# Side-chain changes in an antibody Fv against a gammaproteobacterial orphan protein

The target was an orphan protein from Gammaproteobacteria: MTNENKVIYSMTWFQPEEWQKLKETVDDPTSLDDSYENWKKGAEQAIRDFREKGQTVQKISVKIDKLLAWCNTQGLKPDAKARAQYAAYLAQQKASK

The starting Fv, with heavy and light chains each numbered sequentially: VH: QVQLVQSGAEVKKPGSSVKVSCKASGGSFSFNAFSWVRQAPGQGLEWMGWIIPLFGTTNYAQKFQGRVIITADESSNTAYMELNSLKSEDTAVYYCAKGKLKLLKYDIVDPEQPFDIWGQGTMVTVSS VL: DIVLTQTPLSLPVSLGDQASISCRSSQSLLHSNGENYLHWYLQKPGQSPKLLIYKASNRASGVPDRFSGSGSGTDFTLKISRVEAEDLGVYFCSQSLNLDLITFGAGTKLELK

Predicted complex (target, then binder):
Amino acid sequence: MTNENKVIYSMTWFQPEEWQKLKETVDDPTSLDDSYENWKKGAEQAIRDFREKGQTVQKISVKIDKLLAWCNTQGLKPDAKARAQYAAYLAQQKASK
Amino acid sequence: QVQLVQSGAEVKKPGSSVKVSCKASGGSFSFNAFSWVRQAPGQGLEWMGWIIPLFGTTNYAQKFQGRVIITADESSNTAYMELNSLKSEDTAVYYCAKGKLKLLKYDIVDPEQPFDIWGQGTMVTVSS
Amino acid sequence: DIVLTQTPLSLPVSLGDQASISCRSSQSLLHSNGENYLHWYLQKPGQSPKLLIYKASNRASGVPDRFSGSGSGTDFTLKISRVEAEDLGVYFCSQSLNLDLITFGAGTKLELK
Repeated sequence: MTNENKVIYSMTWFQPEEWQKLKETVDDPTSLDDSYENWKKGAEQAIRDFREKGQTVQKISVKIDKLLAWCNTQGLKPDAKARAQYAAYLAQQKASK
Repeated sequence: QVQLVQSGAEVKKPGSSVKVSCKASGGSFSFNAFSWVRQAPGQGLEWMGWIIPLFGTTNYAQKFQGRVIITADESSNTAYMELNSLKSEDTAVYYCAKGKLKLLKYDIVDPEQPFDIWGQGTMVTVSS
Repeated sequence: DIVLTQTPLSLPVSLGDQASISCRSSQSLLHSNGENYLHWYLQKPGQSPKLLIYKASNRASGVPDRFSGSGSGTDFTLKISRVEAEDLGVYFCSQSLNLDLITFGAGTKLELK
């Protein structure tokens, strides 16, 4: 079967135990939902919206301590752009294994 | 601000290959989608494929699948397009073009942005 | 495949005229996010294409306000309120809704009568 050229989007995914640390340590805390439950509900709706257009969003689990360490080695502030870069880095590591 | 500078014109024989380079300057390399678009003399624009260096992913137009290879070298901020098994109908100007990736809510990266910057074009002539 | 049909293919004008170029899509370009993934480019003679309008109606940086885009779904229009000499060239519409195959219209040549 021909391999369809599907674009797979990635997003950072947080477990509930990471949420408080995320809010306390990221550079852009005002861009975050006010609760984990609101964040998760919105994030899951975004995934459904993409799926309705035939597009897949891959959840990439992010640990805040590892994100911060990685940002430090890259000279980056832990904002939305850096989180997306880190998720892409993690996704590429999984694909190569 | 951002500029795309392509390699020089090439004259090729049928059955050979060409590899065109596209060096980006003045901005983030990885947060872009780089496309290759060609234009035969007197004709319109034809998209060949793209690469997103951030994800290391490529997408090729079906017409070119199996003949085109698009790559990126982040250390040199350069994208490449290689077209194999050249025919006379491949004679065209080859453009690289880029669109910024859009960062959406929930850290989703959306590659569906228009081509805001184009290279100067590289003429590839395929003749005996 | 999403086919884009531009009309007219050639548009002769006098300087100072209004000009209107149509792009019709074989499929809706309206994304669930409310945006239309239809873009307009101008290719002046001997030059690379340059972005004029993105997502149907947004002017790119540095594009004069005499250019405006409108439309939604399958029908889109580019208007130039007063044509200037620097506006001559070929106008292409393009869609980026289908990332498997980005497509262009055949072009509309804006030229002097």

All structures and binding effects described here were predicted by computation, not measured.

## 1. Heavy Leu103Lys + heavy Asp107Lys + light Leu97Tyr

Set against the starting design, this candidate was predicted to be a far weaker binder. In CDR-H3, heavy Leu103 had rested on target Ala80 and Lys81, while heavy Asp107 hydrogen-bonded to target Thr12 and paired with Arg83. Light Leu97 only grazed target Lys53. No reliable pose emerged, plausibly because two new lysines faced a basic patch, though no change was isolated.

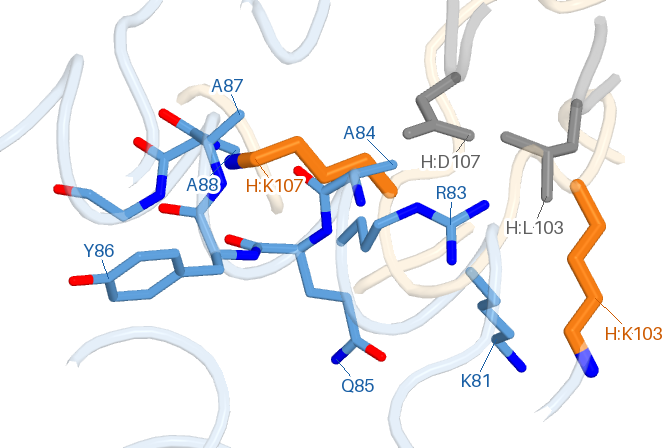
Heavy Asp107Lys + Leu103Lys laid onto the earlier pose, with old side chains gray, new ones orange, and target residues, including Lys81 and Arg83, blue. These views use one predicted model apiece and draw its polar contacts as dashes; the discussion ignores those that don't recur across predictions.

## 2. Heavy Tyr106Ile

In predicted binding, this variant was severely impaired. The CDR-H3 tyrosine had lain against target Met11, Trp39, Gly42, Ala43 and Ala46, and with isoleucine the complex could not be placed confidently. Small helical residues leave room for a flat ring, which a shorter, branched side chain probably could not replace.

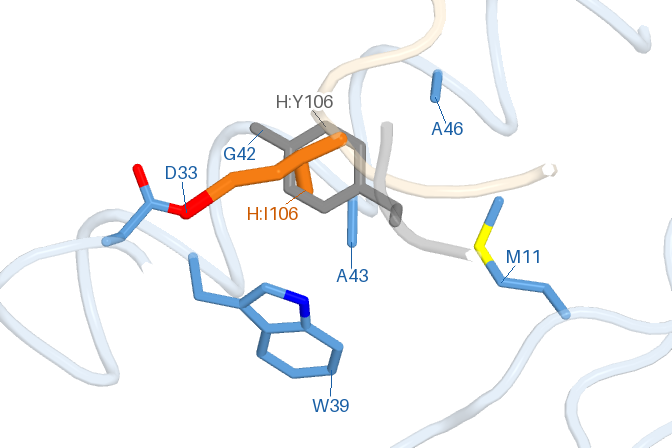
Heavy Tyr106Ile with target Met11, Trp39, Gly42, Ala43 and Ala46.

## 3. Heavy Leu54Thr

Computed affinity after this CDR-H2 change turned out much lower. Leucine had covered target Gln85 and Ala88 and made a backbone hydrogen bond to Gln92. Threonine merely brushed Gln85, and heavy Asn59 lost touch with target Asn5. The smaller, more polar side chain apparently fell short of the helix.

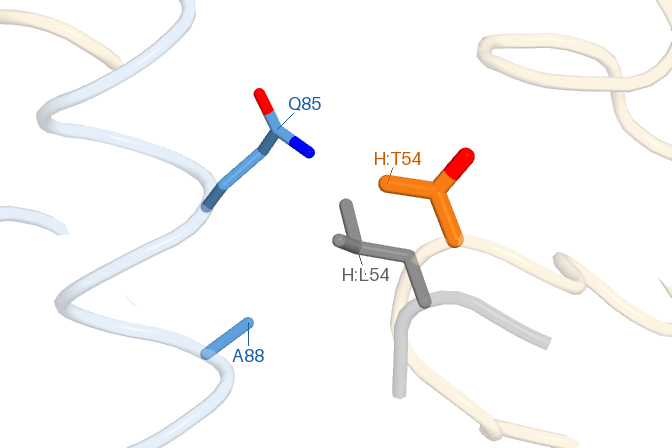
Heavy Leu54Thr with target Gln85 and Ala88.

## 4. Heavy Leu103Ser + light Asp100Glu

These changes left the Fv a far weaker predicted binder, with no dependable pose. Serine removed the nonpolar bulk that had met target Ala80 and Lys81, whereas light Asp100 in CDR-L3 had only skimmed target Asn5 and Lys6. That made the heavy change the likelier cause, without proving it.

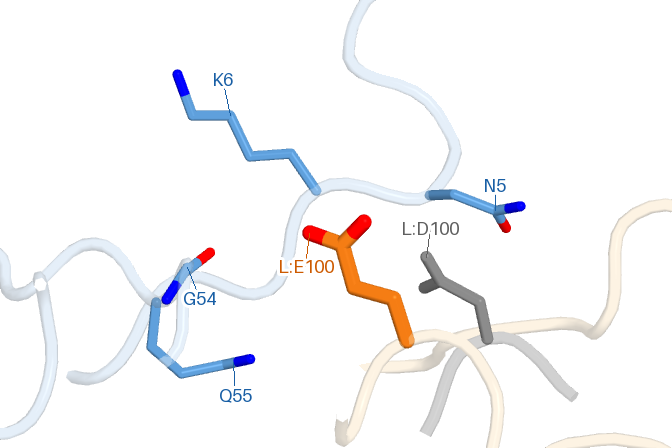
Light Asp100Glu with target Asn5 and Lys6.

## 5. Heavy Phe31Ile

With this change made, the Fv was expected to bind much worse. The CDR-H1 phenylalanine had leaned on target Lys81 and Gln85, one helical turn apart. Their methylene groups can support an aromatic face, which isoleucine lacks, but the variant gave no trustworthy pose to confirm that explanation.

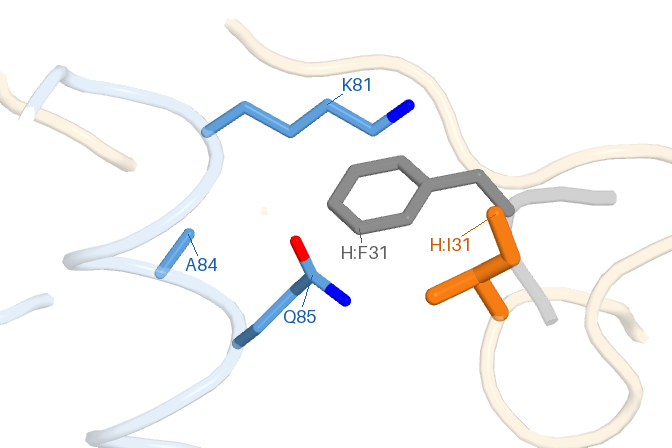
Heavy Phe31Ile with target Lys81, Ala84 and Gln85.

## 6. Heavy Phe31Leu + heavy Tyr106Asn + light Asp100Leu

Against the current lead, still the starting design, this candidate was modelled as a far weaker binder. It gave up the ring on target Lys81 and Gln85 and the ring beside target Trp39, along with a peripheral light-chain charge. Its placement was uncertain, and either aromatic loss might have sufficed.

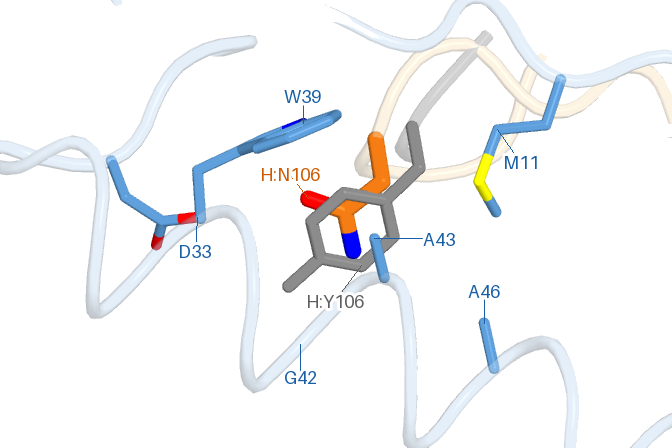
Heavy Tyr106Asn with target Met11, Asp33 and Trp39.

## 7. Heavy Leu103Glu

Predicted binding was badly impaired in this variant. Glutamate might have seemed a natural partner for target Lys81, yet no convincing complex formed. Leucine's value probably lay in nonpolar contact with target Ala80 and the lysine's hydrocarbon stem, where a carboxylate would be costly to desolvate.

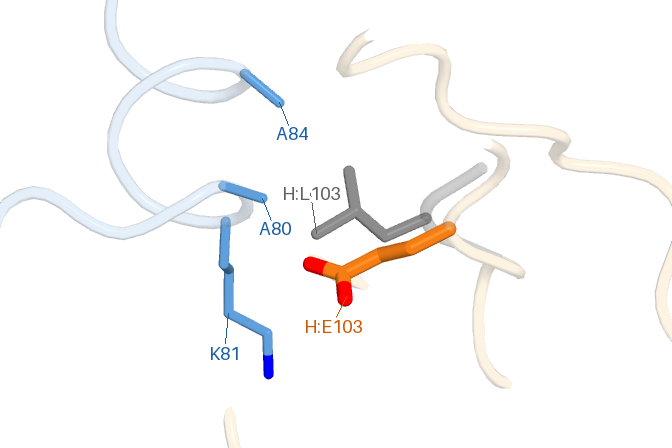
Heavy Leu103Glu with target Ala80, Lys81 and Ala84.

## 8. Heavy Ser30Ile + light Asn98Asp

Predicted affinity following this pair came out higher, and it became the current lead. In CDR-H1, serine had scarcely reached target Gln85, whereas isoleucine settled against it. Light residue 98 in CDR-L3 made no persistent target contact in either form, and heavy Asn59 lost its contact with target Asn5. The added packing was the visible explanation, although the new charge could also have contributed.

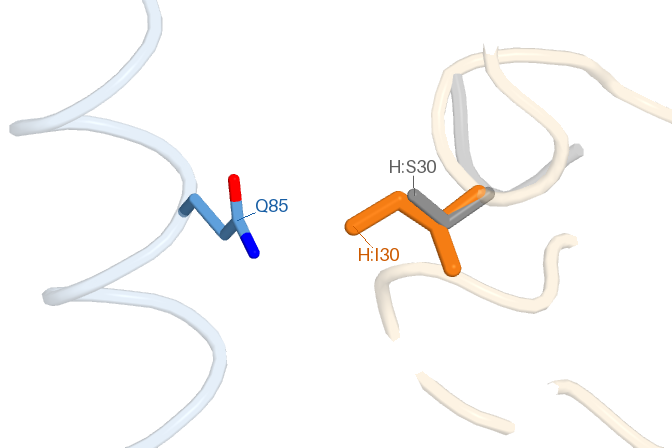
Heavy Ser30Ile with target Gln85.

## 9. Heavy Ile108Leu

This change left the Fv about as good a predicted binder as the current lead, and it was not kept. The CDR-H3 isoleucine had touched target Tyr9, Met11 and Phe50; leucine exchanged Tyr9 for Val57. Heavy Phe55 picked up target Tyr9, and heavy Asp110 formed a salt bridge with target Lys53. The contacts seemed to be redistributed without net benefit.

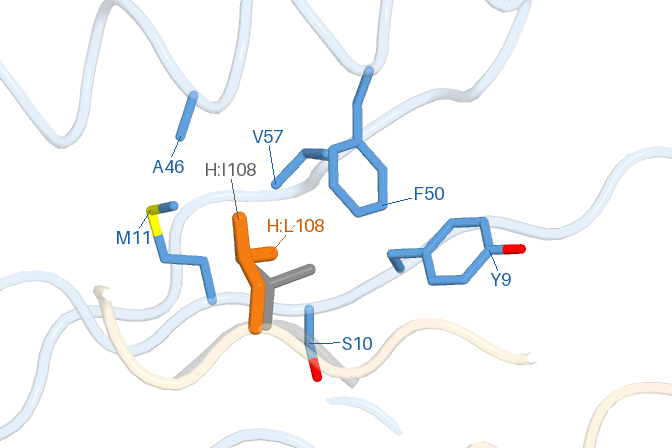
Heavy Ile108Leu with target Tyr9, Met11, Phe50 and Val57.

## 10. Heavy Phe31His

With histidine here, the Fv was predicted to bind far worse. The packing against target Lys81 and Gln85 gave way to an unresolved pose. A ring alone was apparently insufficient, histidine being smaller and more polar than phenylalanine.

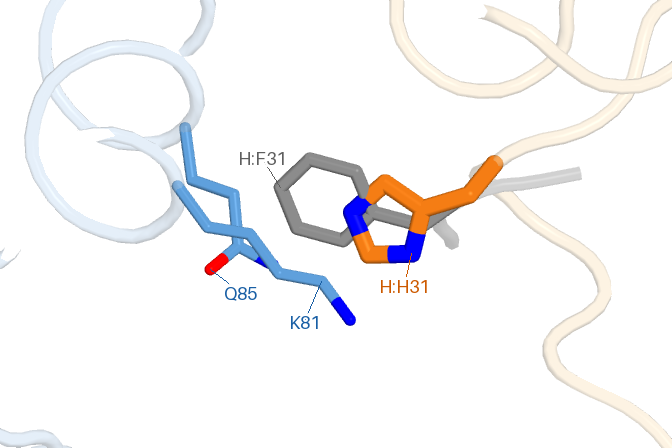
Heavy Phe31His with target Lys81 and Gln85.

## 11. Heavy Asp107Tyr + heavy Ile108Ser

Compared with the current lead, this candidate was computed to be a much weaker binder. Tyrosine could not reproduce the salt bridge to target Arg83, and serine offered little to the hydrophobic patch of target Tyr9, Met11 and Phe50. No reliable pose remained, and either loss could have been responsible.

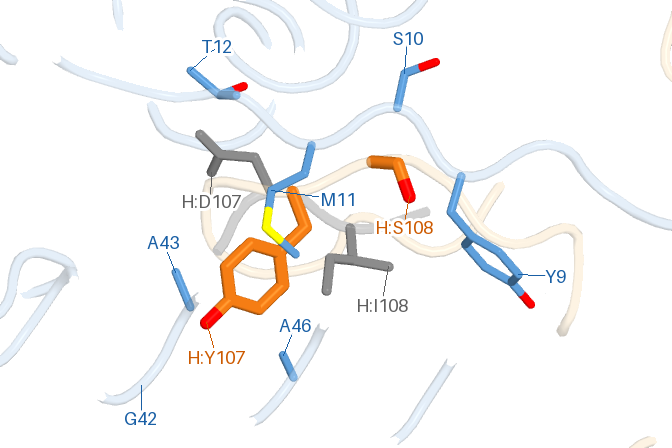
Heavy Asp107Tyr + Ile108Ser with target Tyr9, Met11 and Thr12.

## 12. Heavy Leu103Tyr + heavy Tyr106Ala + heavy Asp107Glu

In modelled binding, this variant was greatly impaired, and its pose was undefined. Alanine removed the ring beside target Trp39, while tyrosine added bulk near target Ala80 and Lys81. Glutamate kept the charge but may have overreached target Thr12 and Arg83; its own effect could not be separated.

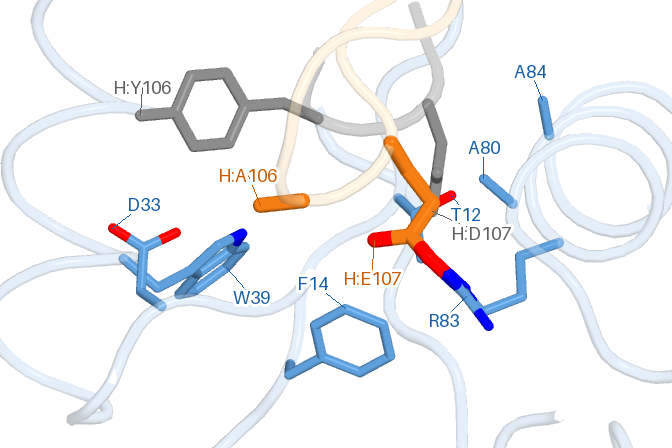
Heavy Asp107Glu + Tyr106Ala with target Thr12, Trp39 and Arg83.

## 13. Heavy Phe55Ile + heavy Ile108Leu

Expected affinity after these changes turned out far lower. Heavy Ile55 in CDR-H2 still met target Ala88, and heavy Leu108 held target Met11 and Phe50 but not Tyr9. Heavy Leu54 lost its backbone hydrogen bond to target Gln92. Since Ile108Leu alone had been roughly neutral, suspicion fell on the missing ring, by itself or in combination.

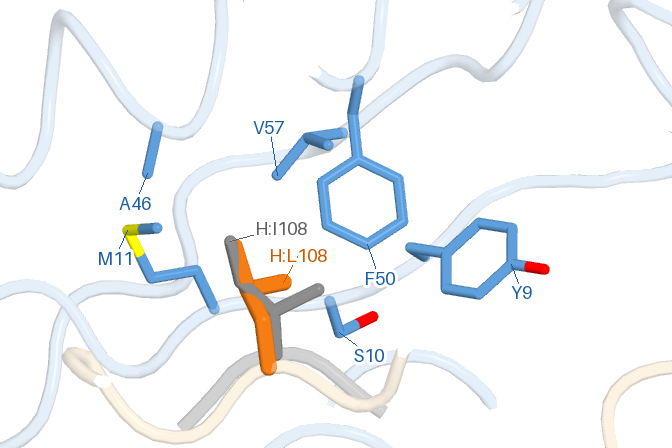
Heavy Ile108Leu with target Tyr9, Met11 and Phe50.

## 14. Heavy Phe31Gln

Glutamine left the Fv a much weaker binder in the prediction, with no credible pose. Like isoleucine and histidine, it could not stand in for phenylalanine against target Lys81 and Gln85. Despite their polar tips, those residues seemed to prefer a broad nonpolar partner.

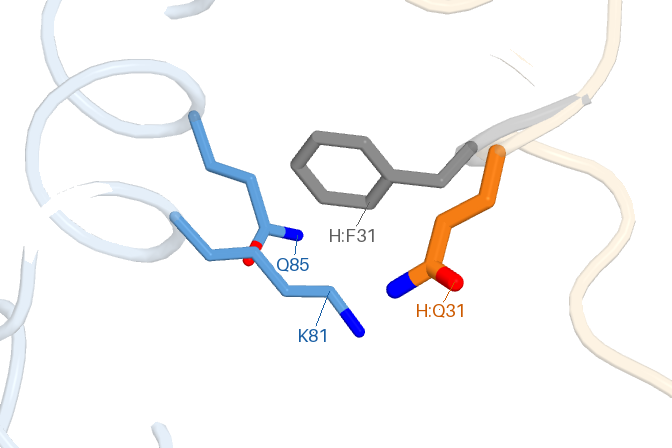
Heavy Phe31Gln with target Lys81 and Gln85.

## 15. Heavy Ile30Arg + heavy Leu54Tyr

With both changes made, the Fv was expected to bind far worse. Arginine lost isoleucine's hold on target Gln85. Tyrosine still lay on target Gln85 and Ala88 and hydrogen-bonded to the Gln85 backbone, but the bond to Gln92 disappeared. Light Leu99 also reached target Tyr9. The new contacts apparently did not repay the losses.

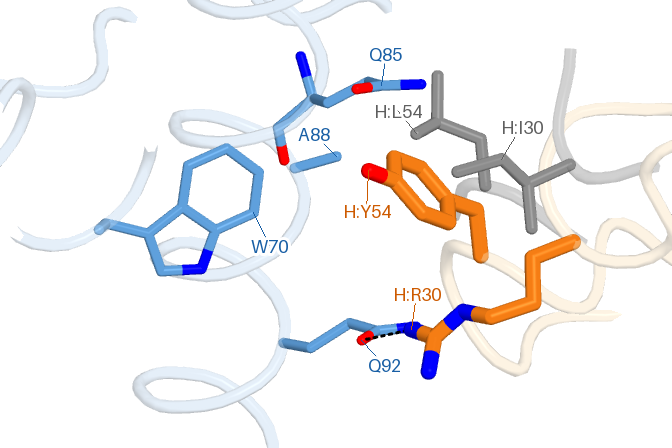
Heavy Leu54Tyr + Ile30Arg with target Trp70, Gln85, Ala88 and Gln92.

## 16. Heavy Phe55Tyr + heavy Thr58Pro + heavy Gly99Ala

Set against the current lead, this candidate was a stronger predicted binder and replaced it. Where phenylalanine had met only target Ala88, tyrosine also reached Val7, Tyr9 and Ser10. Heavy Pro58 made a main-chain hydrogen bond with target Lys6, where threonine had made no lasting contact. Heavy Thr57 gained a hydrogen bond to the target Ile8 backbone, and heavy Tyr60 settled on target Asn5.

Heavy residue 99 in CDR-H3 had no stable target contact before or after. CDR-H2 appeared better seated along the target's N-terminal segment, perhaps stiffened by proline, but the credit belonged to the three changes jointly.

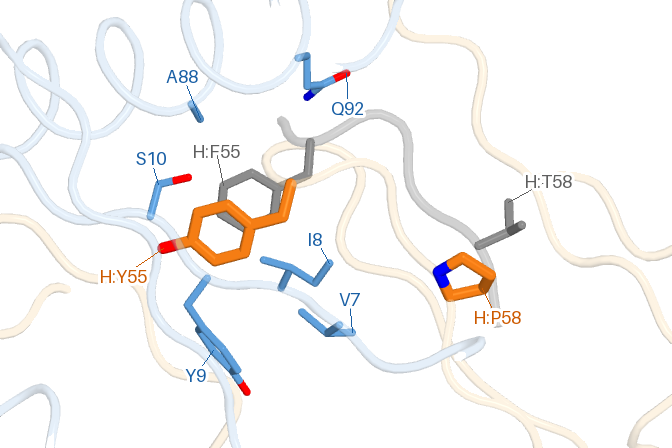
Heavy Phe55Tyr + Thr58Pro with target Val7, Ile8, Tyr9, Ser10 and Ala88.

## 17. Heavy Ile108Leu

In predicted binding, this variant was improved, and the change was kept. Both side chains touched target Met11 and Phe50, so the local contacts did not explain the gain. Elsewhere, heavy Val109 reached target Tyr9 and heavy Gln65 hydrogen-bonded to target Asn5, while heavy Tyr106 left target Met11. The same change had been neutral in candidate 9, suggesting that its value depended on the changes adopted since.

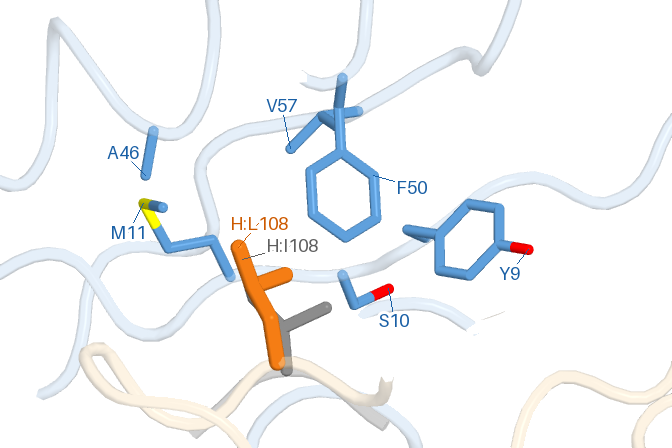
Heavy Ile108Leu with target Tyr9, Met11, Phe50 and Val57.

## The resulting design and what the target wants

Candidate 17 was the best overall, predicted to bind far better than the start. It carried heavy Ser30Ile + Phe55Tyr + Thr58Pro + Gly99Ala + Ile108Leu and light Asn98Asp.

Final sequence: VH: QVQLVQSGAEVKKPGSSVKVSCKASGGSFIFNAFSWVRQAPGQGLEWMGWIIPLYGTPNYAQKFQGRVIITADESSNTAYMELNSLKSEDTAVYYCAKAKLKLLKYDLVDPEQPFDIWGQGTMVTVSS VL: DIVLTQTPLSLPVSLGDQASISCRSSQSLLHSNGENYLHWYLQKPGQSPKLLIYKASNRASGVPDRFSGSGSGTDFTLKISRVEAEDLGVYFCSQSLDLDLITFGAGTKLELK

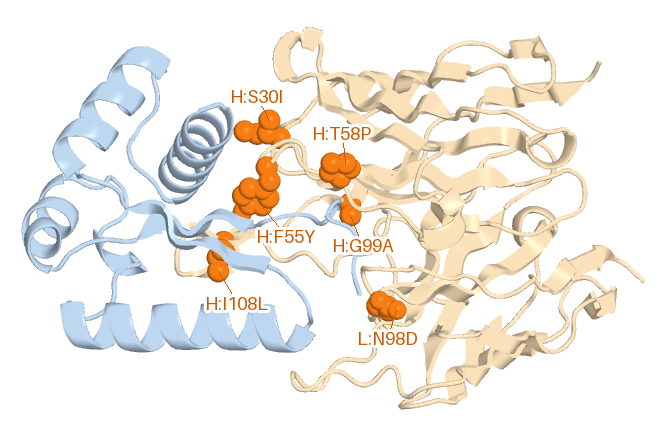
The whole final complex, with the target pale blue, the binder pale orange and the changed side chains as orange spheres.

In CDR-H3, the predictions favored heavy Tyr106 against the target helix bearing Trp39 and Ala46, nonpolar heavy Leu103 on target Lys81, and an aliphatic heavy residue 108 on target Met11 and Phe50, ultimately leucine. Heavy Asp107 suited target Thr12 and Arg83, although it was never changed alone.

Along the target helix from Lys81 to Ala88, they favored hydrophobic cover from heavy Phe31, Leu54 and probably Ile30. Along the target's N-terminal segment, they favored the combination containing aromatic heavy Tyr55 and backbone-bonded heavy Pro58.

They disfavored replacing heavy Phe31 or Tyr106, putting charged or small polar residues at the hydrophobic positions, and combinations that removed the heavy Asp107 charge or the ring at heavy position 55. The predicted gains came with the anchors intact and new contacts added around them.